# Shaping a minibinder against a heme NO-binding domain

The target is a heme NO-binding domain-containing protein from Pseudomonadota.

Target sequence: MKGVVFTEFLAFVSESWDEDMADDIVEASSLASGGAYTSVGTYDHREIICLLEALSVRVTLSKEALMQQFGFYLAGRFSVFFPQFFTRCGTLFAFLASIDDYIHVEVKKLYPDAELPSFDVLDSDEAQMSMRYRSSRKMEALAEGLIYGAAHHFGRTINVVAKDGGDGSVIFVINETHS

Starting minibinder sequence: QTKAQRFRERLEKRRRENPPEDFEEQRAAARIIFREINDDDDDDDDEDEFELYLFAYFAREFFFDFFFDDQ

In silico complex, binder last:
């Protein structure tokens, strides 16, 4: 797991709670790295699991809830770092509909042997969009958080319902609320 | 070797040799690499193509490396 995941996670903790919380979970986790991450380093993925568990206990939130909050945070970070990526499609639903094609075209160019998730648009209109999320790595909580964070960037209020896809996939039903 | 693969490899090398302290430094380093790979970089290469490459590079880090007990 690349160190940028760890540095962004600890930044998320510091911004969502405080620097003391970030220090506390590092100290509680007895990490081989000692919590001294560089963005370019490679570290054992089990260290993020330890940090997440230590945070979960301290803030009394499930690991899934924390991963969703982290996804929300990351979408905000991505909107700052990749502003034109977010604005090229014009609307939230157009942006979300572009994600699967983007992943399979652009990420495959850089990582031709990568196993990639899929985000298949099943149905879409002006008020509702359904997407099938499939991945060998069960990241539905993070993906849901990223969807909420994207909506926040576009200034849209949504509700997401995650449904069992029946084959190991998850269906996100995304409703834009009227006001 | 494709342009995208050259971008990835040169960016990894540059990040190892000059580790960035923040994301703005990572973006700046990546832009240098992108321009070097596009030797005729004054043509129609725009901010959009660069951002596609940069986001695809980091999407692998966040979307495809998830929390697991056994890796």
């Amino acid at each position: 797991m690349k160190g940028v995941v760890f540095t962004e996670f600890l930044a998320f903790v510091s911004e969502s709670w405080d620097e003391d919380m970030a220090d506390d979970i590092v100290e509680a986790s007895s990490l081989a790295s000692g919590g001294a991450y560089t963005s370019v380093g490679t570290y054992d993925h089990r260290e993020i699991i330890c940090l997440l568990e230590a945070l979960s206990v301290r803030v009394t939130l499930s690991k899934e809830a924390l991963m969703q909050q982290f996804g929300f945070y990351l979408a905000g970070r991505f909107s700052v770092f990749f502003p034109q990526f977010f604005t090229r499609c014009g609307t939230l639903f157009a942006f979300l509909a572009s994600i699967d094609d983007y992943i399979h075209v652009e990420v495959k160019k850089l990582y031709p042997d990568a196993e990639l998730p899929s985000f298949d648009v099943l149905d879409s209109d002006e008020a509702q969009m359904s997407m099938r999320y499939r991945s060998s790595r069960k990241m539905e909580a993070l993906a849901e958080g990223l969807i909420y964070g994207a909506a926040h960037h576009f200034g849209r209020t949504i509700n997401v319902v995650a449904k069992d896809g029946g084959d190991g996939s998850v269906i996100f039903v995304i409703n834009e609320t009227h006001s | 070797q494709t342009k995208a693969q050259r971008f990835r490899e040169r960016l990894e090398k540059r990040r190892r040799e000059n580790p960035p302290e923040d994301f703005e430094e990572q973006r700046a380093a990546a832009r240098i690499i992108f321009r070097e790979i596009n030797d005729d970089d004054d043509d129609d290469d725009d901010e959009d193509e660069f951002e596609l490459y940069l986001f695809a590079y980091f999407a692998r880090e966040f979307f495809f490396d998830f929390f697991f007990d056994d890796q």

All structures and binding effects here are computed rather than measured, and may be mistaken.

## Helix 3 and the adjoining tail

The first design makes two changes in the binder's helix 3, E51V and Y57V. E51 lies against target F82 and Q84 and hydrogen-bonds to the backbone of Q84 and F85, while Y57 rests on target L110. The pair is predicted to make the binder bind worse. No reliable complex emerges, perhaps because valine is short, has no hydrogen-bonding side chain and suits helices poorly. The starting design remains the running best.

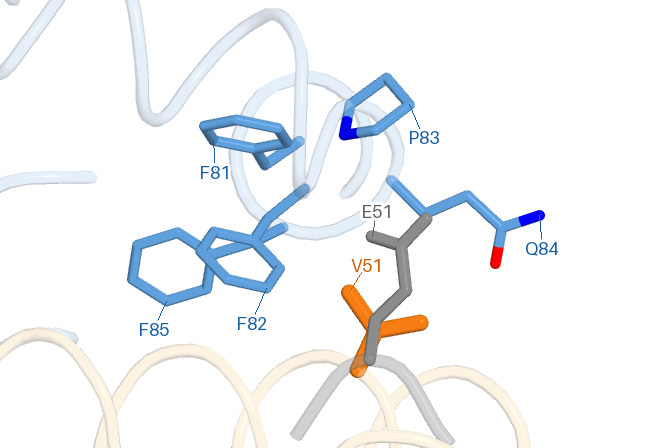
E51V near target F82, Q84 and F85, with the old side chain gray, the new one orange and target residues blue. Each close-up shows one of several predicted models, with close polar atoms joined by dashes; the description keeps to bonds found in a majority of the models.

Next come Q26E, at a helix 2 position with no lasting target contact, and Y57N, which replaces the ring on target L110. The modelled hold on the target is looser. The binder's placement is uncertain, and both changes are dropped. Loss of Y57 is a plausible cause shared with the previous design, although neither isolates it.

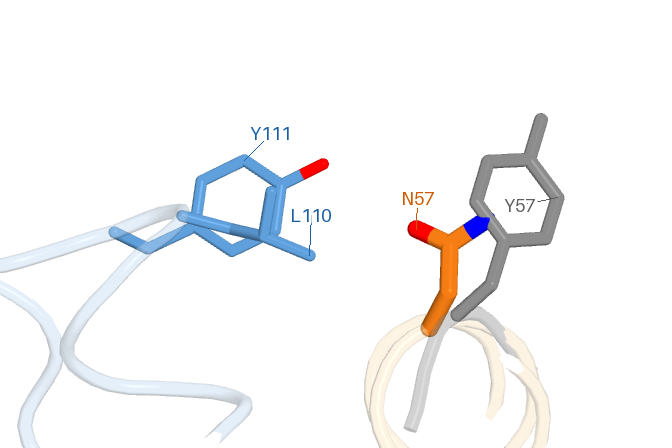
Y57N beside target L110 and Y111.

F62Y adds a hydroxyl to a ring touching target V4, V5, E8, L74 and F78. Its companion, F68M, changes a tail residue that only grazes target S136 and R137. Predicted binding improves, making this the running best. Y62 meets target V4, E8, F78 and F81, while M68 touches target A114 and hydrogen-bonds through its backbone to R137. Binder E51 leaves target F82 and Q84. Tyrosine may suit the partly polar site, or flexible methionine may let the tail settle.

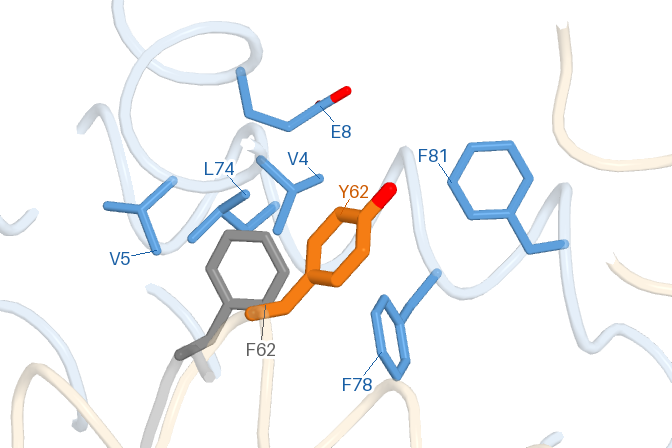
F62Y among target V4, V5, E8, L74, F78 and F81.

## Helices 1 and 2 and the aromatic patch

The next design combines E12L, F23Y and D70M. F23, in helix 2, sits against target F81 and F82, whereas E12 and D70 merely brush target Y111 and R137, respectively. The predicted effect is weaker binding, so none is kept. The binder docks differently, with Y23 on target T38 and neither L12 nor M70 in steady contact. Which change causes the shift is unclear.

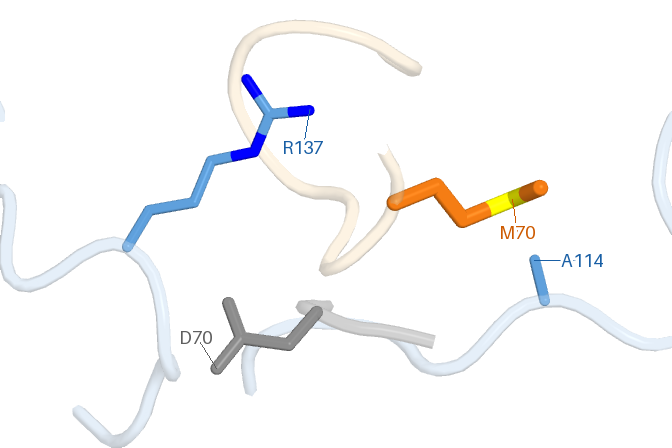
D70M with target A114 and R137.

F23Y, on target F81 and F82, now returns with F63Y, which changes a helix 3 ring touching target L74, F78 and L146. With these changes the binder is predicted to bind about as well, and the running best stands. Y23 keeps both partners, so tyrosine here need not displace the binder. Y63 retains only target F78, a loss possibly offset by new contacts such as a salt bridge from binder E61 to target K2.

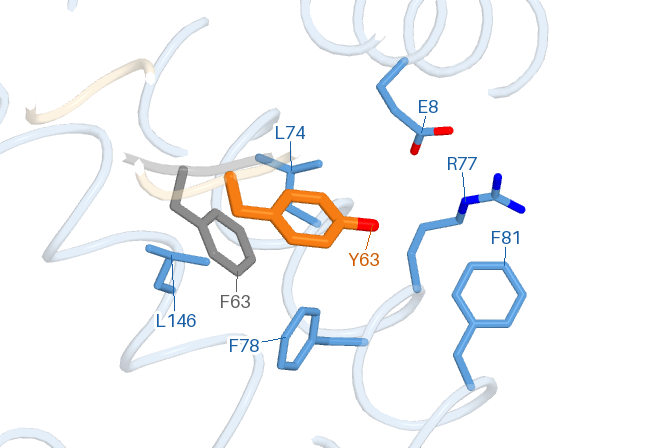
F63Y near target L74, F78 and L146.

E12F enlarges the helix 1 residue skimming target Y111, and A59G removes a helix 3 methyl group from beside target F78. The predicted hold is far looser, and the pair is discarded. There is no dependable bound structure to inspect, but glycine may destabilize helix 3 as well as giving up a nonpolar contact.

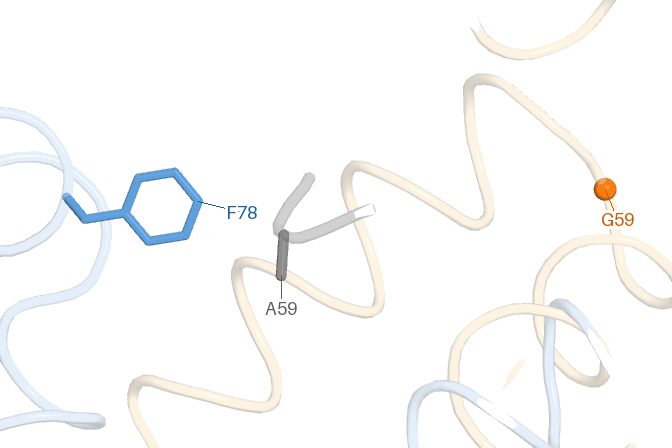
A59G beside target F78.

A4Y puts a large ring where helix 1 meets target K109 and L110, while F23K replaces the ring on target F81 and F82. Computed binding worsens greatly, and neither change is kept. The binder finds no convincing placement. Tyrosine may crowd a close approach, and charged lysine is probably a poor partner for two phenylalanines.

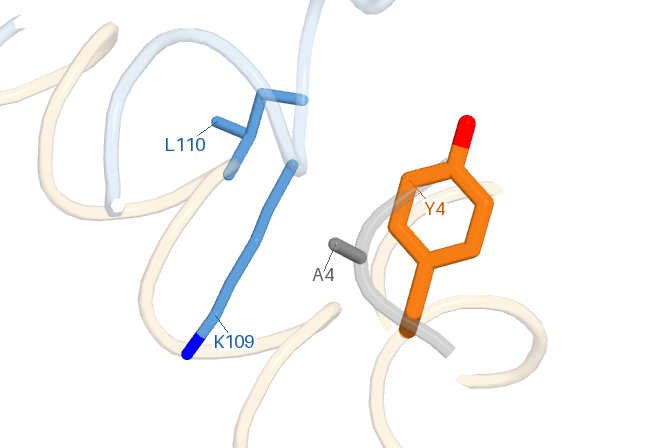
A4Y beside target K109 and L110.

## The hydrophobic core and its polar rim

A56V and F67D both change helix 3. A56 nestles among target Y102, E106, V107 and L110. F67 contacts target P117, Y133, M139, L142, A143 and L146. Binding is expected to get weaker, so the running best stays. The bound arrangement is unresolved, but burying aspartate in such a nonpolar pocket should be costly, and branched valine may fit poorly too.

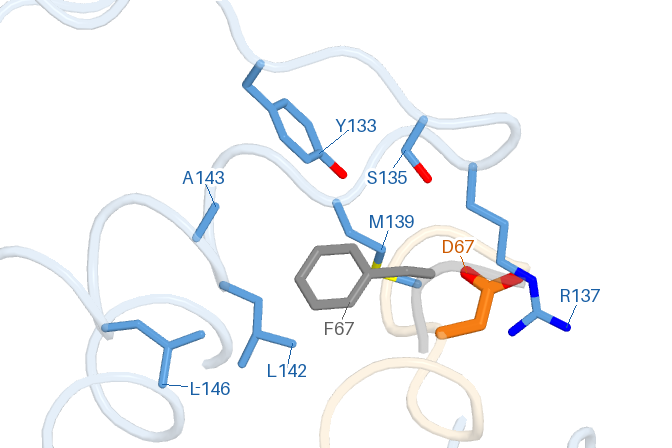
F67D among target Y133, M139, L142, A143 and L146.

Q5Y, F63R and D69Y follow together. Q5 touches target P112, F63 lies against target L74, F78 and L146, and the D69 backbone hydrogen-bonds to target R137. The trio is predicted to make the binder bind far worse, and is dropped. With no trustworthy complex, the reason is conjecture, though arginine's charge among hydrophobic side chains is a natural suspect.

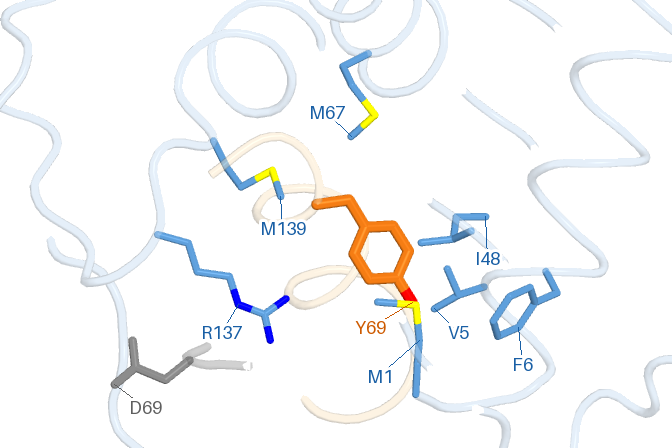
D69Y with target M1, V5, I48, M67, R137 and M139.

R8Q changes a helix 1 arginine that leans on target L110 and Y111 and hydrogen-bonds to the L110 backbone. Alongside it, E61M removes the acid beside target K2. The modelled hold is much looser, and both original residues stay. No clear docking results. Glutamine may fall short of the target backbone, and methionine cannot complement lysine's charge.

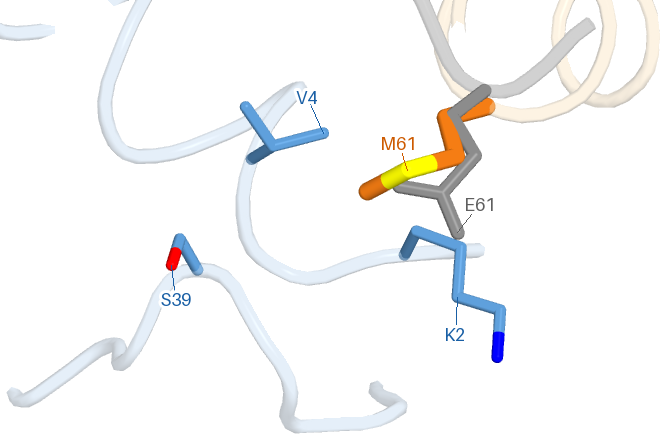
E61M near target K2, V4 and S39.

## The middle of helix 3

L52R changes a residue touching target Y102 and E106, and F58M replaces a ring on target F82. Binding improves in the prediction, and both changes enter the running best. R52 keeps those neighbours and forms a salt bridge with target E106, though its backbone hydrogen bond to Y102 is gone. M58 reaches target F78, F81 and F82. Either the charge pairing or methionine's adaptable fit among the rings could account for the gain.

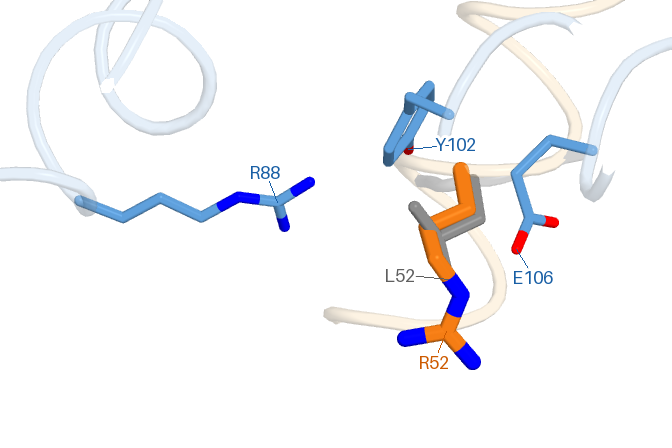
L52R near target R88, Y102 and E106.

The next design pairs R15K, where helix 1 touches target V40, with A59L, at an alanine now scarcely reaching target F78. The predicted effect is stronger binding, and both are carried forward. K15 stays on target V40, while L59 spans target F78 and V107. Binder Y62 also gains a hydrogen bond to target E8. Leucine plausibly fills spare hydrophobic space, consistent with the poor result involving glycine, although neither change at position 59 is tested alone.

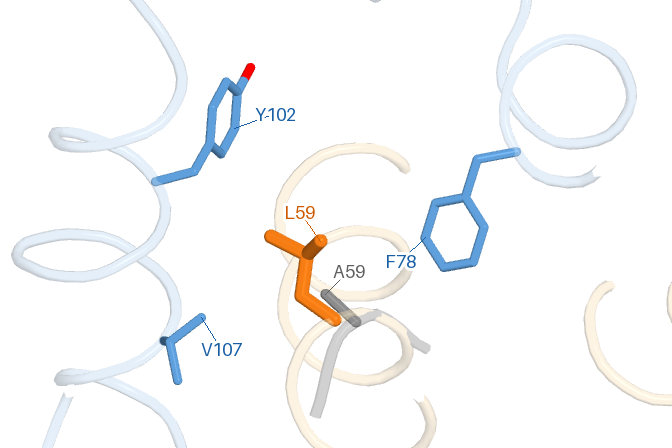
A59L among target F78, Y102 and V107.

A56M lengthens the side chain facing target E106 and V107. With it, D69L replaces a tail aspartate that now forms a salt bridge with target R137. Together they are expected to make the binder bind far worse, and are set aside. M56 adds target Y102 and L110, but binder L59 loses target V107, and L69 offers target R137 only a backbone hydrogen bond. Extra bulk may disturb the seating of helix 3, and the lost charge pair may add to the cost.

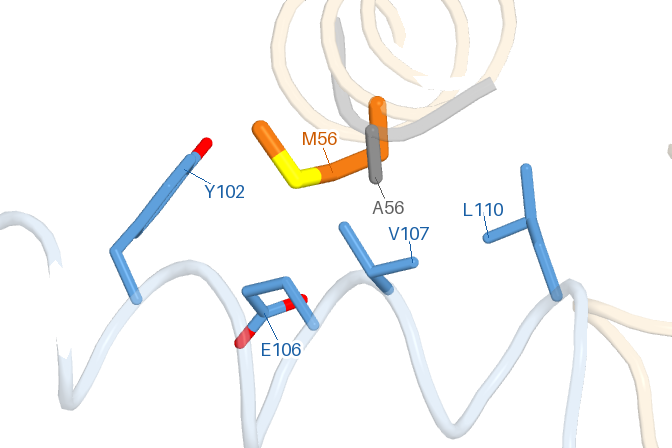
A56M among target Y102, E106, V107 and L110.

## The pockets and edges along helix 3

Y62F removes the hydroxyl from the residue hydrogen-bonded to target E8, and F67G removes the ring held by target P117, Y133, M139, L142 and A143. The computed hold is far looser, so the running best is unchanged. F62 still touches target V4, V5, E8 and L74, without the hydrogen bond, while G67 makes only glancing contacts. The emptied pocket is probably the larger problem, since the starting design docks with F62.

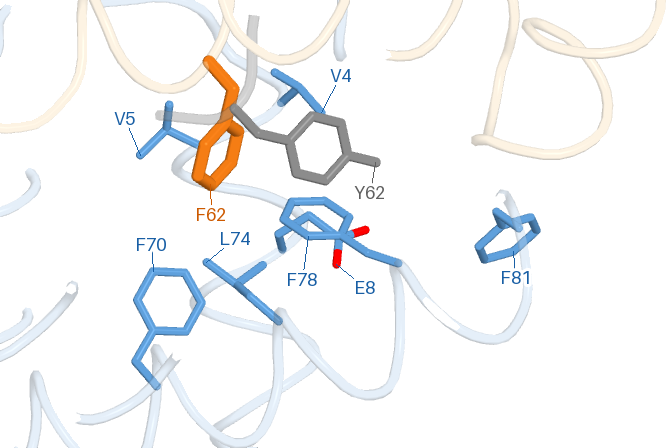
Y62F among target V4, V5, E8, L74 and F78.

L54M changes a residue on target F82. Its partner, F66R, replaces a ring surrounded by target M1, V5, I48, M67, F70, M139 and L142. Predicted binding worsens, and neither is retained. M54 preserves its contact, but R66 only brushes target R137. The charged side chain appears to avoid the oily pocket, giving up the packing that phenylalanine supplies.

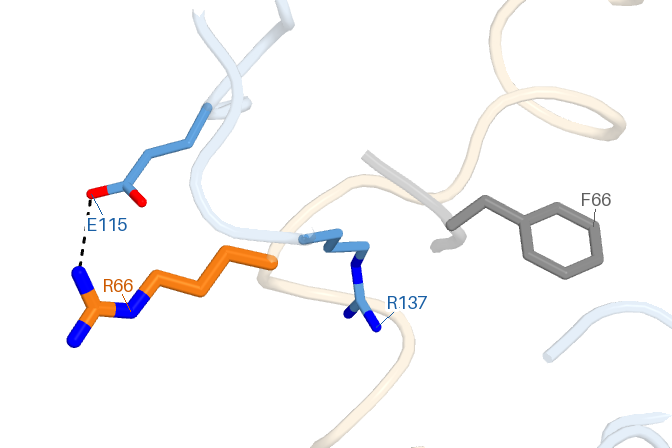
F66R with target E115 and R137.

Another design carries R14Y, R52L and E61D. R14 has no regular target partner. R52 now touches target F85, Y102 and E106, lacks its earlier salt bridge and sits near target R88, while E61 forms a salt bridge with target K2. Binding is expected to get stronger, and this becomes the running best. Y14 makes no steady contact, L52 keeps the three packing partners, and D61 touches target K2 without the bridge. Relief of repulsion from target R88 may help, but the contacts do not settle the cause. Restoring leucine also hints that the earlier gain owed more to M58 than to R52.

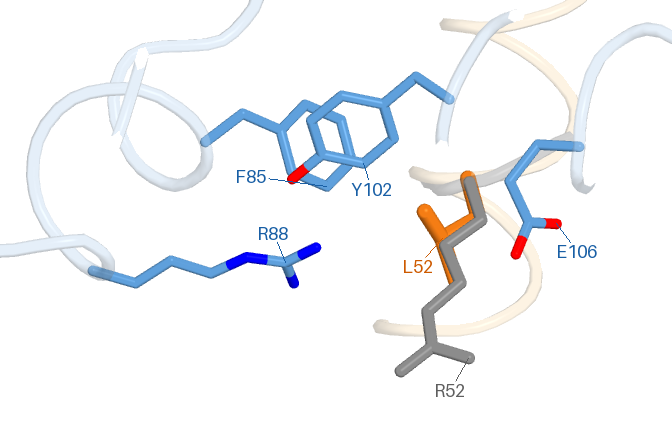
R52L near target F85, R88, Y102 and E106.

Y57W enlarges the ring on target L110, while Y62I replaces the tyrosine that touches target V4, L74, F78 and F81 and hydrogen-bonds to E8. In the prediction, these changes make the binder bind far worse, and they are discarded. W57 turns to target Y111 and hydrogen-bonds to it. I62 keeps only target F78, and binder M58 loses target F78 and F81. Isoleucine probably cannot span a site that both phenylalanine and tyrosine reach across.

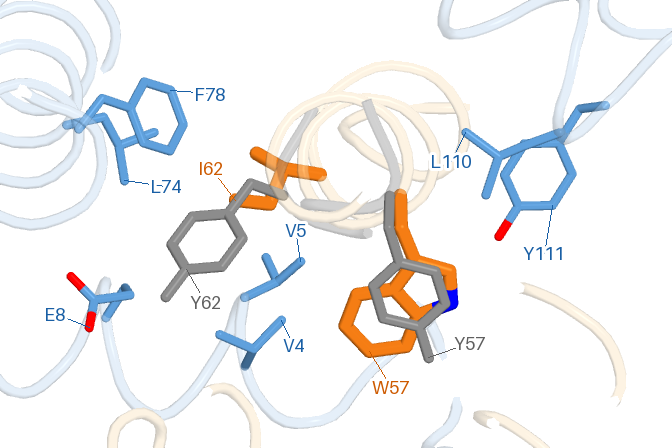
Y62I and Y57W with target V4, E8, L74, F78, L110 and Y111.

## The whole interface

The best design overall is the one completed by R14Y, R52L and E61D. It differs from the start by R14Y, R15K, F58M, A59L, E61D, F62Y and F68M. Its interface is modelled with confidence, and its predicted binding is far better than the starting design's.

Final sequence: QTKAQRFRERLEKYKRENPPEDFEEQRAAARIIFREINDDDDDDDDEDEFELYLFAYMLRDYFFDFFMDDQ

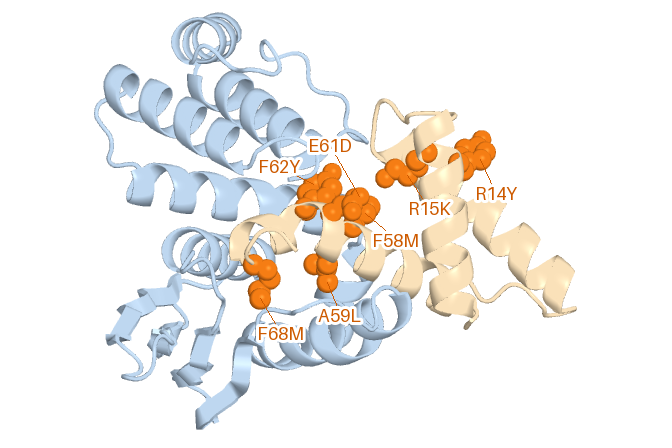
The final complex, with the target pale blue, the binder pale orange and side chains that differ from the start as orange spheres.

The predictions favor a binder with an aromatic cluster at the end of helix 3. Binder F63 meets target L74, F78 and L146, and F64, never varied, meets target I103, V107, L116 and P117. F66 fills the pocket around target M67 and F70, and F67 the one around target Y133 and A143. At binder position 62, tyrosine offers both a broad ring and a hydrogen bond to target E8.

Earlier in that helix, the favored pattern is nonpolar L52, F55, M58 and L59 against the target surface running from F78 and F82 to Y102 and V107, with a small residue at binder position 56 and tyrosine at 57. Around the rim, the best design keeps A4 and R8 on target L110, F23 on target F81 and F82, an acid at position 61 near target K2, and an acidic tail near target R137.

The predictions disfavor charge at binder positions 23, 63, 66 and 67, glycine at 59 or 67, added bulk at 4 or 56, and loss of the ring at 57 or 62. Because every design combines changes, each of these single-position preferences remains an inference.